Designing a minibinder against FlgN

Target, FlgN protein from Eubacteriales: MDSFTATNKILENLKLKYRYMDNIMNLTKDMERAMMADDSASFGSILDMRGDIMITVDELNQENREIISHLPDSLREKFSAIILPEKGQAGDSMTLDNPLETNIYDTNKRIAVLLSKIIKLDNEINQKIKGQSQAHRLHVRG

Starting binder, 76 residues: EEEEEEEEEEEEKKELIPKLIFQVALLLMMFDGYYDIVPKILKKLSDDSDDDEDTRGIEILVKAARRFLRRRRRRR

The predicted pose of the binder on its target:
Amino acid sequence: MDSFTATNKILENLKLKYRYMDNIMNLTKDMERAMMADDSASFGSILDMRGDIMITVDELNQENREIISHLPDSLREKFSAIILPEKGQAGDSMTLDNPLETNIYDTNKRIAVLLSKIIKLDNEINQKIKGQSQAHRLHVRG
Amino acid sequence: EEEEEEEEEEEEKKELIPKLIFQVALLLMMFDGYYDIVPKILKKLSDDSDDDEDTRGIEILVKAARRFLRRRRRRR
Repeated sequence: MDSFTATNKILENLKLKYRYMDNIMNLTKDMERAMMADDSASFGSILDMRGDIMITVDELNQENREIISHLPDSLREKFSAIILPEKGQAGDSMTLDNPLETNIYDTNKRIAVLLSKIIKLDNEINQKIKGQSQAHRLHVRG
Repeated sequence: EEEEEEEEEEEEKKELIPKLIFQVALLLMMFDGYYDIVPKILKKLSDDSDDDEDTRGIEILVKAARRFLRRRRRRR
């Protein structure tokens, strides 16, 4: 339970989280293909697979939250600021004291970028489904 | 027959949209620092649509996502 071991475990969990988020992104691309093929059964199955991975990501989050909660106050505040960026803008003034802390910061930042890409693609899929429904109703004009 | 199958397929697609938005809510809530902005992001996603009842649907989905995570985090 020393701080070095805890810091390494946090980084390991973040790297796993990134890999799982990347899997969600790939499944999201598969969902887009299923939608374009009008394959609702595959679309639904892929949603279920994404849901299972999201549960695993939540477990990694809870493990990191537990690890951080037992750290000395200075490290707990630092890693909470990195991983829980409620005020988002604190990152520019943060002091990163060693390569492990830098890796935690960078990995979490990459996860945030990947999340944004997934949300964007999910939104595009949602808009295409709604657009297909509207176009279908308009084409029955005739 | 064809009209009935087409109507059922459209109903199926409508049910998939709430499920997709629910998973967006789950993703955002699992990133603890995004908890307070989840309704704002979901509302922005909804405002890109022509659905008048999206705001109520979003609140229901956020509530369901929160309950889902709470139940999963309980100690059996």

The site is largely helical. The binder's first helix lies along target F43, L47, M54, D122 and I129, the following loop reaches target M21, I111 and R65, and the other two helices meet target N123, I55 and D58.

All structures and binding effects here come from computation, with nothing measured. Each candidate adds mutations to the reference, the best design so far, and is compared with it.

1. Binder L27 sits in the first helix against target M21, M54 and L115. What does its isomer do in L27I? Prediction: affinity is lower, and the reference stays. The variant cannot be placed reliably on the target. Isoleucine branches nearer the backbone than leucine, so this greasy pocket may be sensitive to shape.

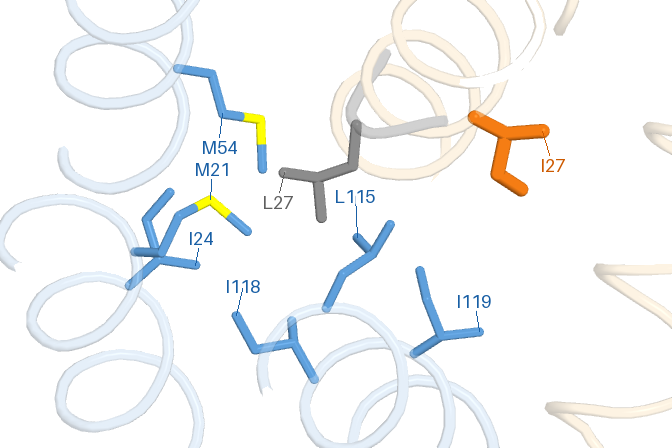
L27I, laid onto the earlier pose, near target M21, M54 and L115, with the old side chain gray, the new one orange and target residues blue. Dashes in these pictures mark polar contacts in a single prediction; some don't hold up in repeat predictions, and the text doesn't count them.

2. Binder R72, in the third helix, rests against target I55. How does the smaller, uncharged R72V fare? Prediction: it scores above the starting design and becomes the reference. V72 keeps the I55 contact, though binder L27 loses touch with target L115. A compact hydrocarbon plausibly suits an isoleucine neighbor better than a long, charged chain does.

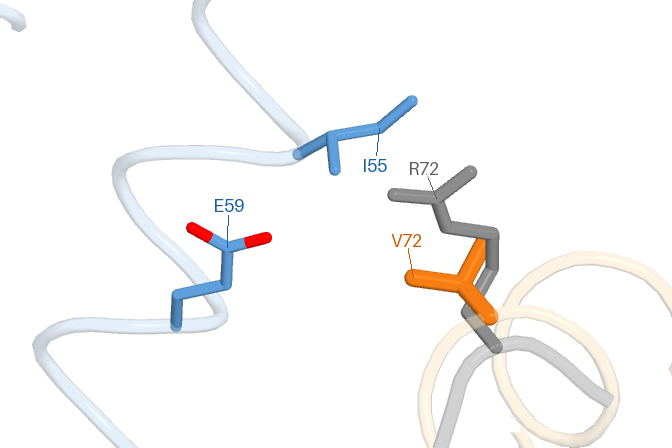
R72V with target I55 and E59.

3. Binder L27 now contacts target M54 and I119, while F68 in the third helix lies against target I55. What comes of L27M/F68L? Prediction: the pair is strongly disfavored by the calculation and is dropped. No dependable binding arrangement emerges. Both positions remain hydrophobic, which suggests that size and shape matter, but either mutation could be responsible.

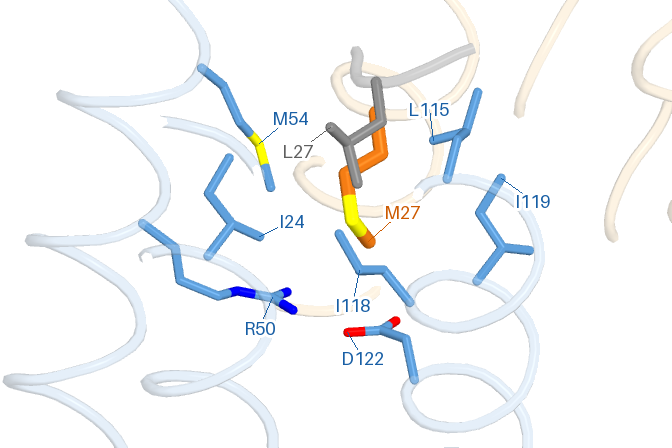
L27M among target M54, L115, I118 and I119.

4. Binder R73, in the third helix, forms a salt bridge with target D58 and leans on Q62. What happens with neutral glutamine, R73Q? Prediction: affinity is far lower, so arginine stays. The variant's placement is uncertain. Glutamine is shorter and cannot form a salt bridge, so the pairing with D58 probably helps anchor this helix.

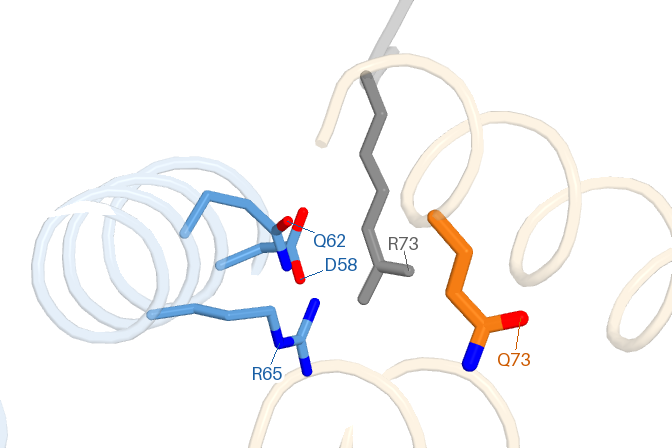
R73Q, laid onto the earlier pose, with target D58, Q62 and R65.

5. Near the start of the first helix, binder E6 touches target H136. Does E6N make a difference? Prediction: it scores about level with the reference and is not adopted. N6 touches the same histidine, suggesting that this peripheral contact has little need of a negative charge.

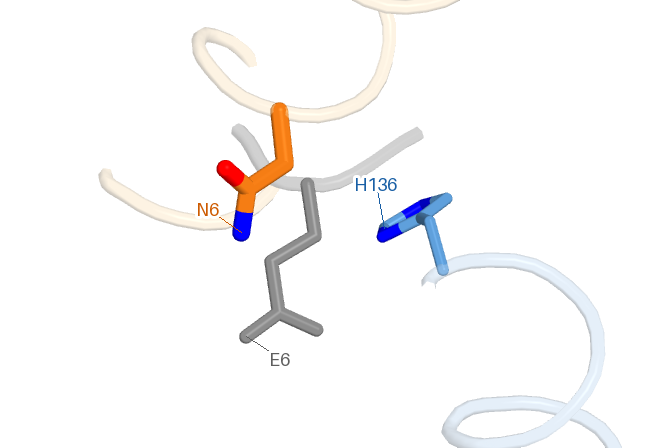
E6N beside target H136.

6. Binder K19 in the first helix lies against target L47, and L45 in the second against target N123. How does K19R/L45M compare? Prediction: the calculation favors it, and both mutations carry forward. R19 keeps L47, forms a salt bridge with target D48 and hydrogen-bonds to the backbone of target G44. M45 keeps N123 and adds a backbone hydrogen bond to target Q127, while binder L16 gains target S40. Arginine's branched tip can serve several acceptors at once, a possible advantage, although neither mutation is tested alone.

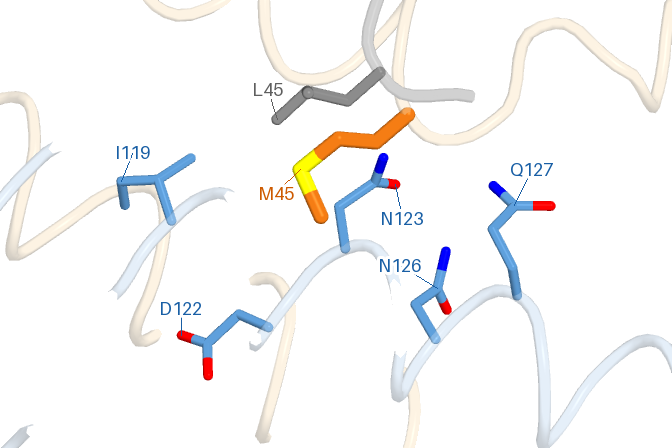
L45M with target N123, N126 and Q127.

7. In the first helix, binder E9 sits near the like charge of target D38, E10 grazes target S133 and H136, and L16 contacts target S40 and F43. What follows from E9P/E10D/L16M? Prediction: affinity is essentially unchanged, and the reference stands. P9 has no lasting target contact, D10 hydrogen-bonds to S133 and pairs with target R137, and M16 keeps leucine's partners. Binder E12 also gains a hydrogen bond to S40. Proline's tendency to disturb helices might offset these additions, or such exposed bonds may be worth little.

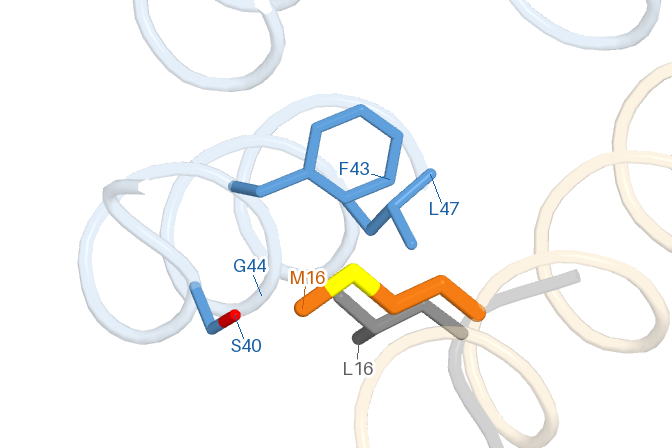
L16M with target S40, F43, G44 and L47.

8. Binder E10 still just brushes target S133 and H136. M30, late in the first helix, contacts target M54, V57 and D58, with a backbone hydrogen bond to N61, and the terminal R76 grazes target E59. What about E10D/M30I/R76Q? Prediction: this candidate scores above the reference and replaces it. D10 settles against S133, Q76 against E59, and I30 preserves methionine's contacts. Binder L27 trades target I119 for I118. The less flexible isoleucine may fit its patch at a lower cost in ordering, but the gain belongs to the set.

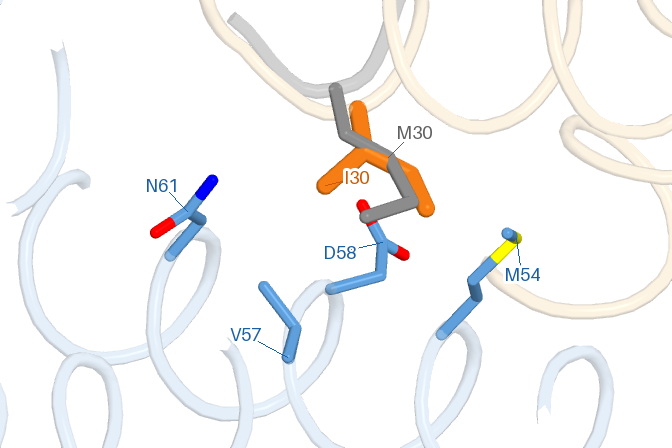
M30I with target M54, V57, D58 and N61.

9. Binder E6 touches target H136, L27 nestles among target M21, M54, L115 and I118, and L69 in the third helix meets target D58. Where does E6K/L27M/L69A land? Prediction: far below the reference, and it is discarded. The modelled complex is too uncertain to read. L27M is a suspect, being shared with candidate 3, but the charge reversal at 6 or the lost bulk at 69 could also contribute.

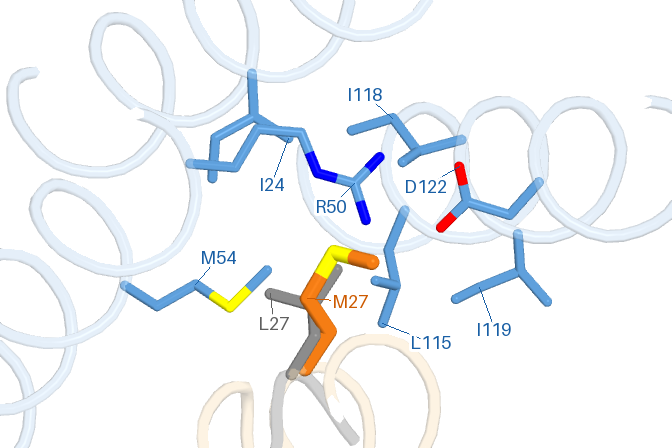
L27M near target I24, M54, L115 and I118.

10. In the first helix, binder P18 has no persistent target partner. Q23 contacts target L47 and M54 and hydrogen-bonds to R50 and the L47 backbone. What is the effect of P18V/Q23S? Prediction: affinity is higher, making this the new reference. V18 also stays clear of the target, and S23 retains only the R50 bond. Elsewhere, binder D10 and E12 gain hydrogen bonds to target S133 and S40, L20 reaches target M31, and R73 loses some packing against target D58. Removing proline may regularize the helix, or the small serine may let it seat better; the two effects cannot be separated.

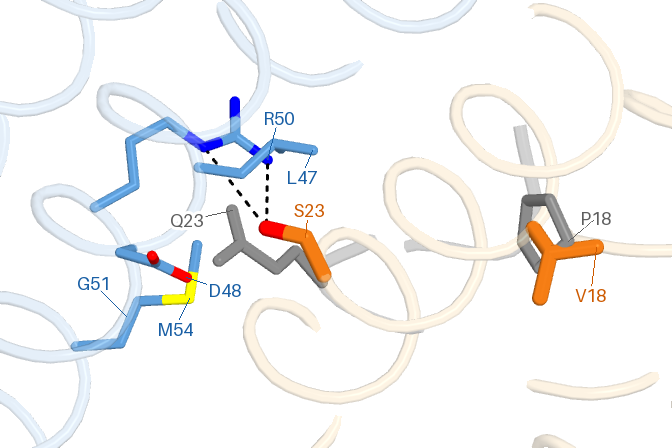
Q23S and P18V, with target L47, R50 and M54.

11. Binder E6 now only skims target R137, while E12, further along the first helix, touches and hydrogen-bonds to target S40. How does E6L/E12P do? Prediction: the calculation shows no real preference, so neither mutation is kept. L6 skims target R137 and V140, and P12 lets go of S40. Binder K13 gains target S133, while K14 comes near the like charge of R137. This end of the helix appears tolerant, though opposing effects could cancel.

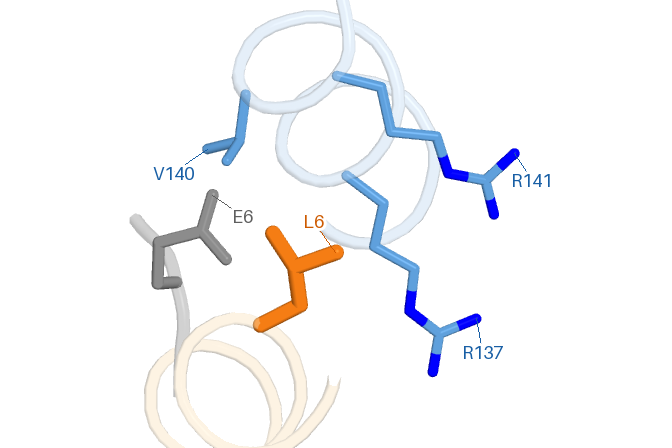
E6L with target R137, V140 and R141, the old binder laid onto the new pose.

12. Binder L26, in the first helix, rests on target M54. What does an aromatic ring do in L26F? Prediction: affinity is much lower, and leucine remains. F26 touches target I55 as well as M54, but binder L20 loses target M31, M45 loses its backbone bond to target Q127, and R73 loses target Q62. These scattered losses suggest that the bulky ring shifts the whole binder, so an added local contact can be costly.

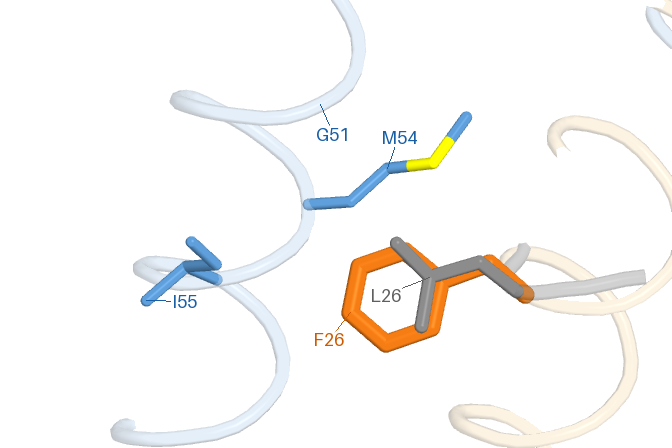
L26F with target G51, M54 and I55.

13. Binder E2, near the chain's start, has no stable target contact. D32, in the loop after the first helix, forms a salt bridge with target R65 and touches L84. What happens with E2K/D32F? Prediction: it is heavily disfavored and set aside. No trustworthy docking geometry is found. Phenylalanine cannot pair with R65, making D32F the likelier cause, though E2K is not ruled out.

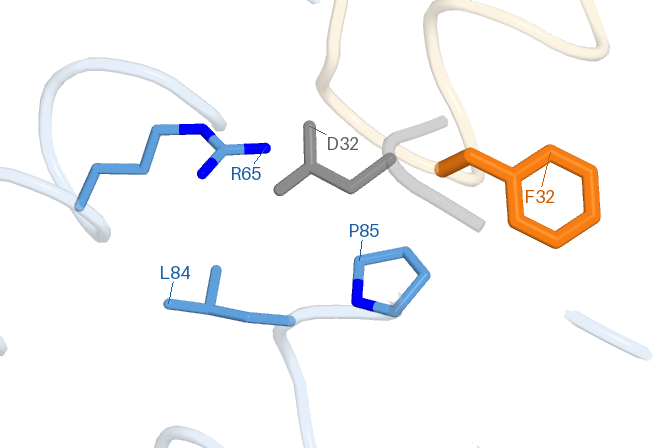
D32F with target R65, L84 and P85.

14. Binder L16 lies against target S40 and F43, and S46 in the second helix makes a backbone hydrogen bond to target K130. How does L16M/S46E turn out? Prediction: it scores below the reference and is not retained. M16 touches target M35, F43 and I129, and E46 adds a salt bridge to K130. However, binder I30 loses target V57 and D32 loses target L84. The new charge pair may not repay that looser fit. L16M also appears in the neutral candidate 7, so blame remains unclear.

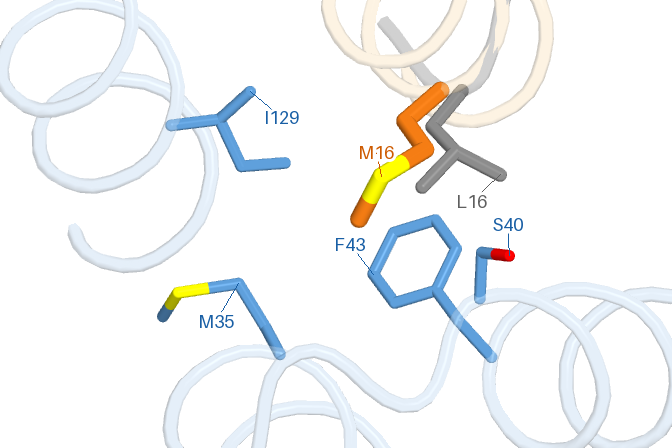
L16M with target M35, S40, F43 and I129.

15. Binder I17, in the first helix, contacts target I129. What does the longer, unbranched I17M bring? Prediction: affinity is lower, so isoleucine is kept. M17 reaches target K130 as well as I129, and binder M45 gains packing against target N126. Meanwhile, binder D10 loses its bond to target S133 and I30 loses target V57. Compact isoleucine may hold the helix in better register.

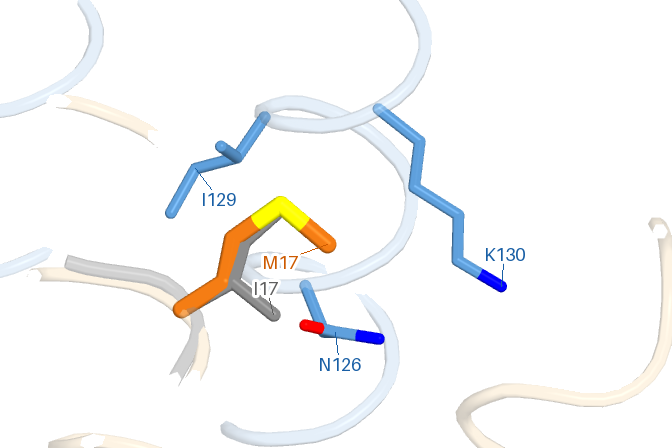
I17M with target N126, I129 and K130.

16. Binder K13, in the first helix, lies along target I129 and hydrogen-bonds to Q132, while S46 has its backbone bond to target K130. What results from K13Y/S46E? Prediction: the calculation strongly prefers the reference, which stays. Y13 keeps I129 but bonds to target D38 in place of Q132, and E46 has no steady partner. Binder F31 gains target V57, but L20, L27 and I30 lose target M31, M21 and V57, respectively. The pair seems to disturb hydrophobic packing well along the helix.

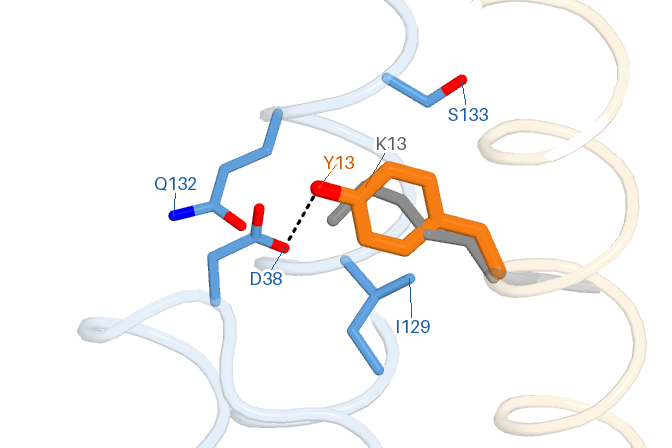
K13Y with target D38, I129, Q132 and S133.

17. Binder E9 is near the like charge of target D38, K13 engages target I129 and Q132, and I17 also touches I129. How do they respond to E9P/K13Y/I17M? Prediction: the combination is disfavored and goes no further. P9 has no regular contact, Y13 exchanges lysine's partners for a hydrogen bond to D38, and M17 touches I129 and target K130. In the binder's loop, D32 loses target L84 and Y34 loses target L115. I17M scores lower by itself and may account for some of this decline.

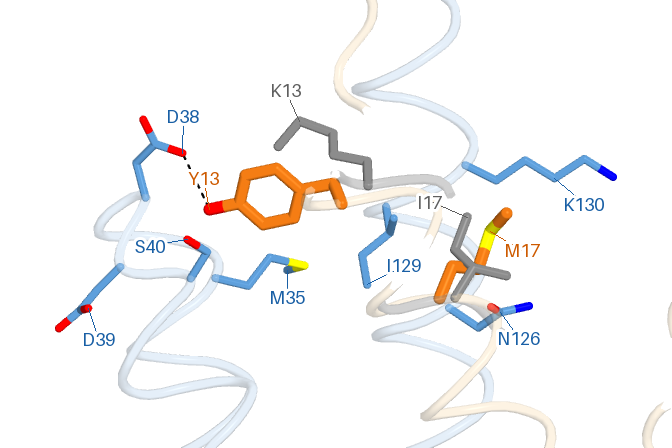
K13Y and I17M with target D38, N126, I129 and K130.

18. Binder K13 meets target I129 and Q132, and D32 meets target R65 and L84. What is the outcome of K13Y/D32G? Prediction: affinity is far lower, leaving the reference in place. Y13 lies against target Q132, S133 and H136, while G32 lacks the salt bridge and only brushes target P85 and L115. Binder E9 gains target H136 and F31 gains target I24, but L27, F31 and Y34 lose target M21, I111 and L115, respectively. Flexible, uncharged glycine may loosen the loop, though K13Y is in other disfavored candidates too.

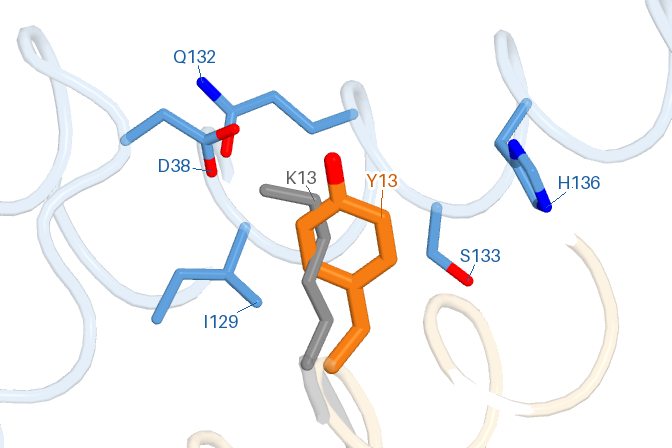
K13Y with target I129, Q132, S133 and H136.

The best design overall is candidate 10, carrying E10D/P18V/K19R/Q23S/M30I/L45M/R72V/R76Q. It scores far above the start, and its predicted interface is confident.

Final binder: EEEEEEEEEDEEKKELIVRLIFSVALLLMIFDGYYDIVPKILKKMSDDSDDDEDTRGIEILVKAARRFLRRVRRRQ

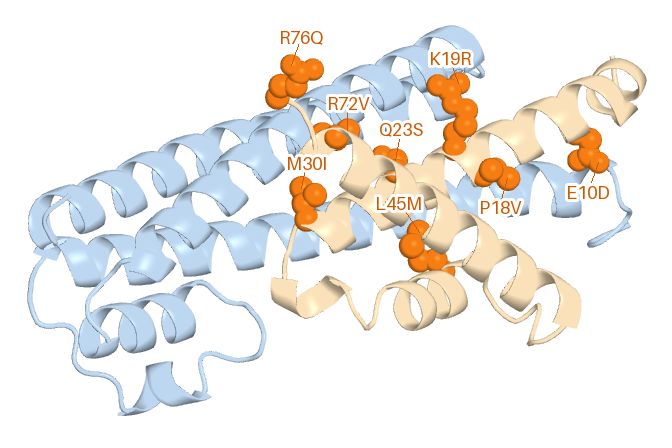
The final complex, with the target pale blue, the binder pale orange and side chains that differ from the start as orange spheres.

What does this target want from a binder? The predictions favor a closely fitted hydrophobic center: binder L26 on target M54, L27 among target M21, M54 and L115, and F31 against target M21, I111 and L115. Binder L16, I17 and L20 extend this surface to target F43, I129 and M31, while F68 and the small V72 cover target I55. Several of these, including L20 and F31, are never varied, so their importance is inferred from contacts.

Around that center, the predictions favor complementary charges: binder R73 opposite target D58 and, with less direct evidence, D32 opposite target R65 and R19 opposite target D48. Small polar D10 and S23 bond to target S133 and R50. Their support comes from combined mutations, as does that for V18, I30, M45 and Q76. Binder position 6 accepts asparagine with little predicted change.

The calculations argue against isoleucine at binder position 27, phenylalanine at 26, methionine at 17 and glutamine at 73. Every candidate with methionine at 27, tyrosine at 13, glutamate at 46 or a replacement for D32 is also disfavored, although none isolates the cause. Above all, the predictions favor preserving the existing packing and salt bridges over reaching for an extra contact with a larger side chain.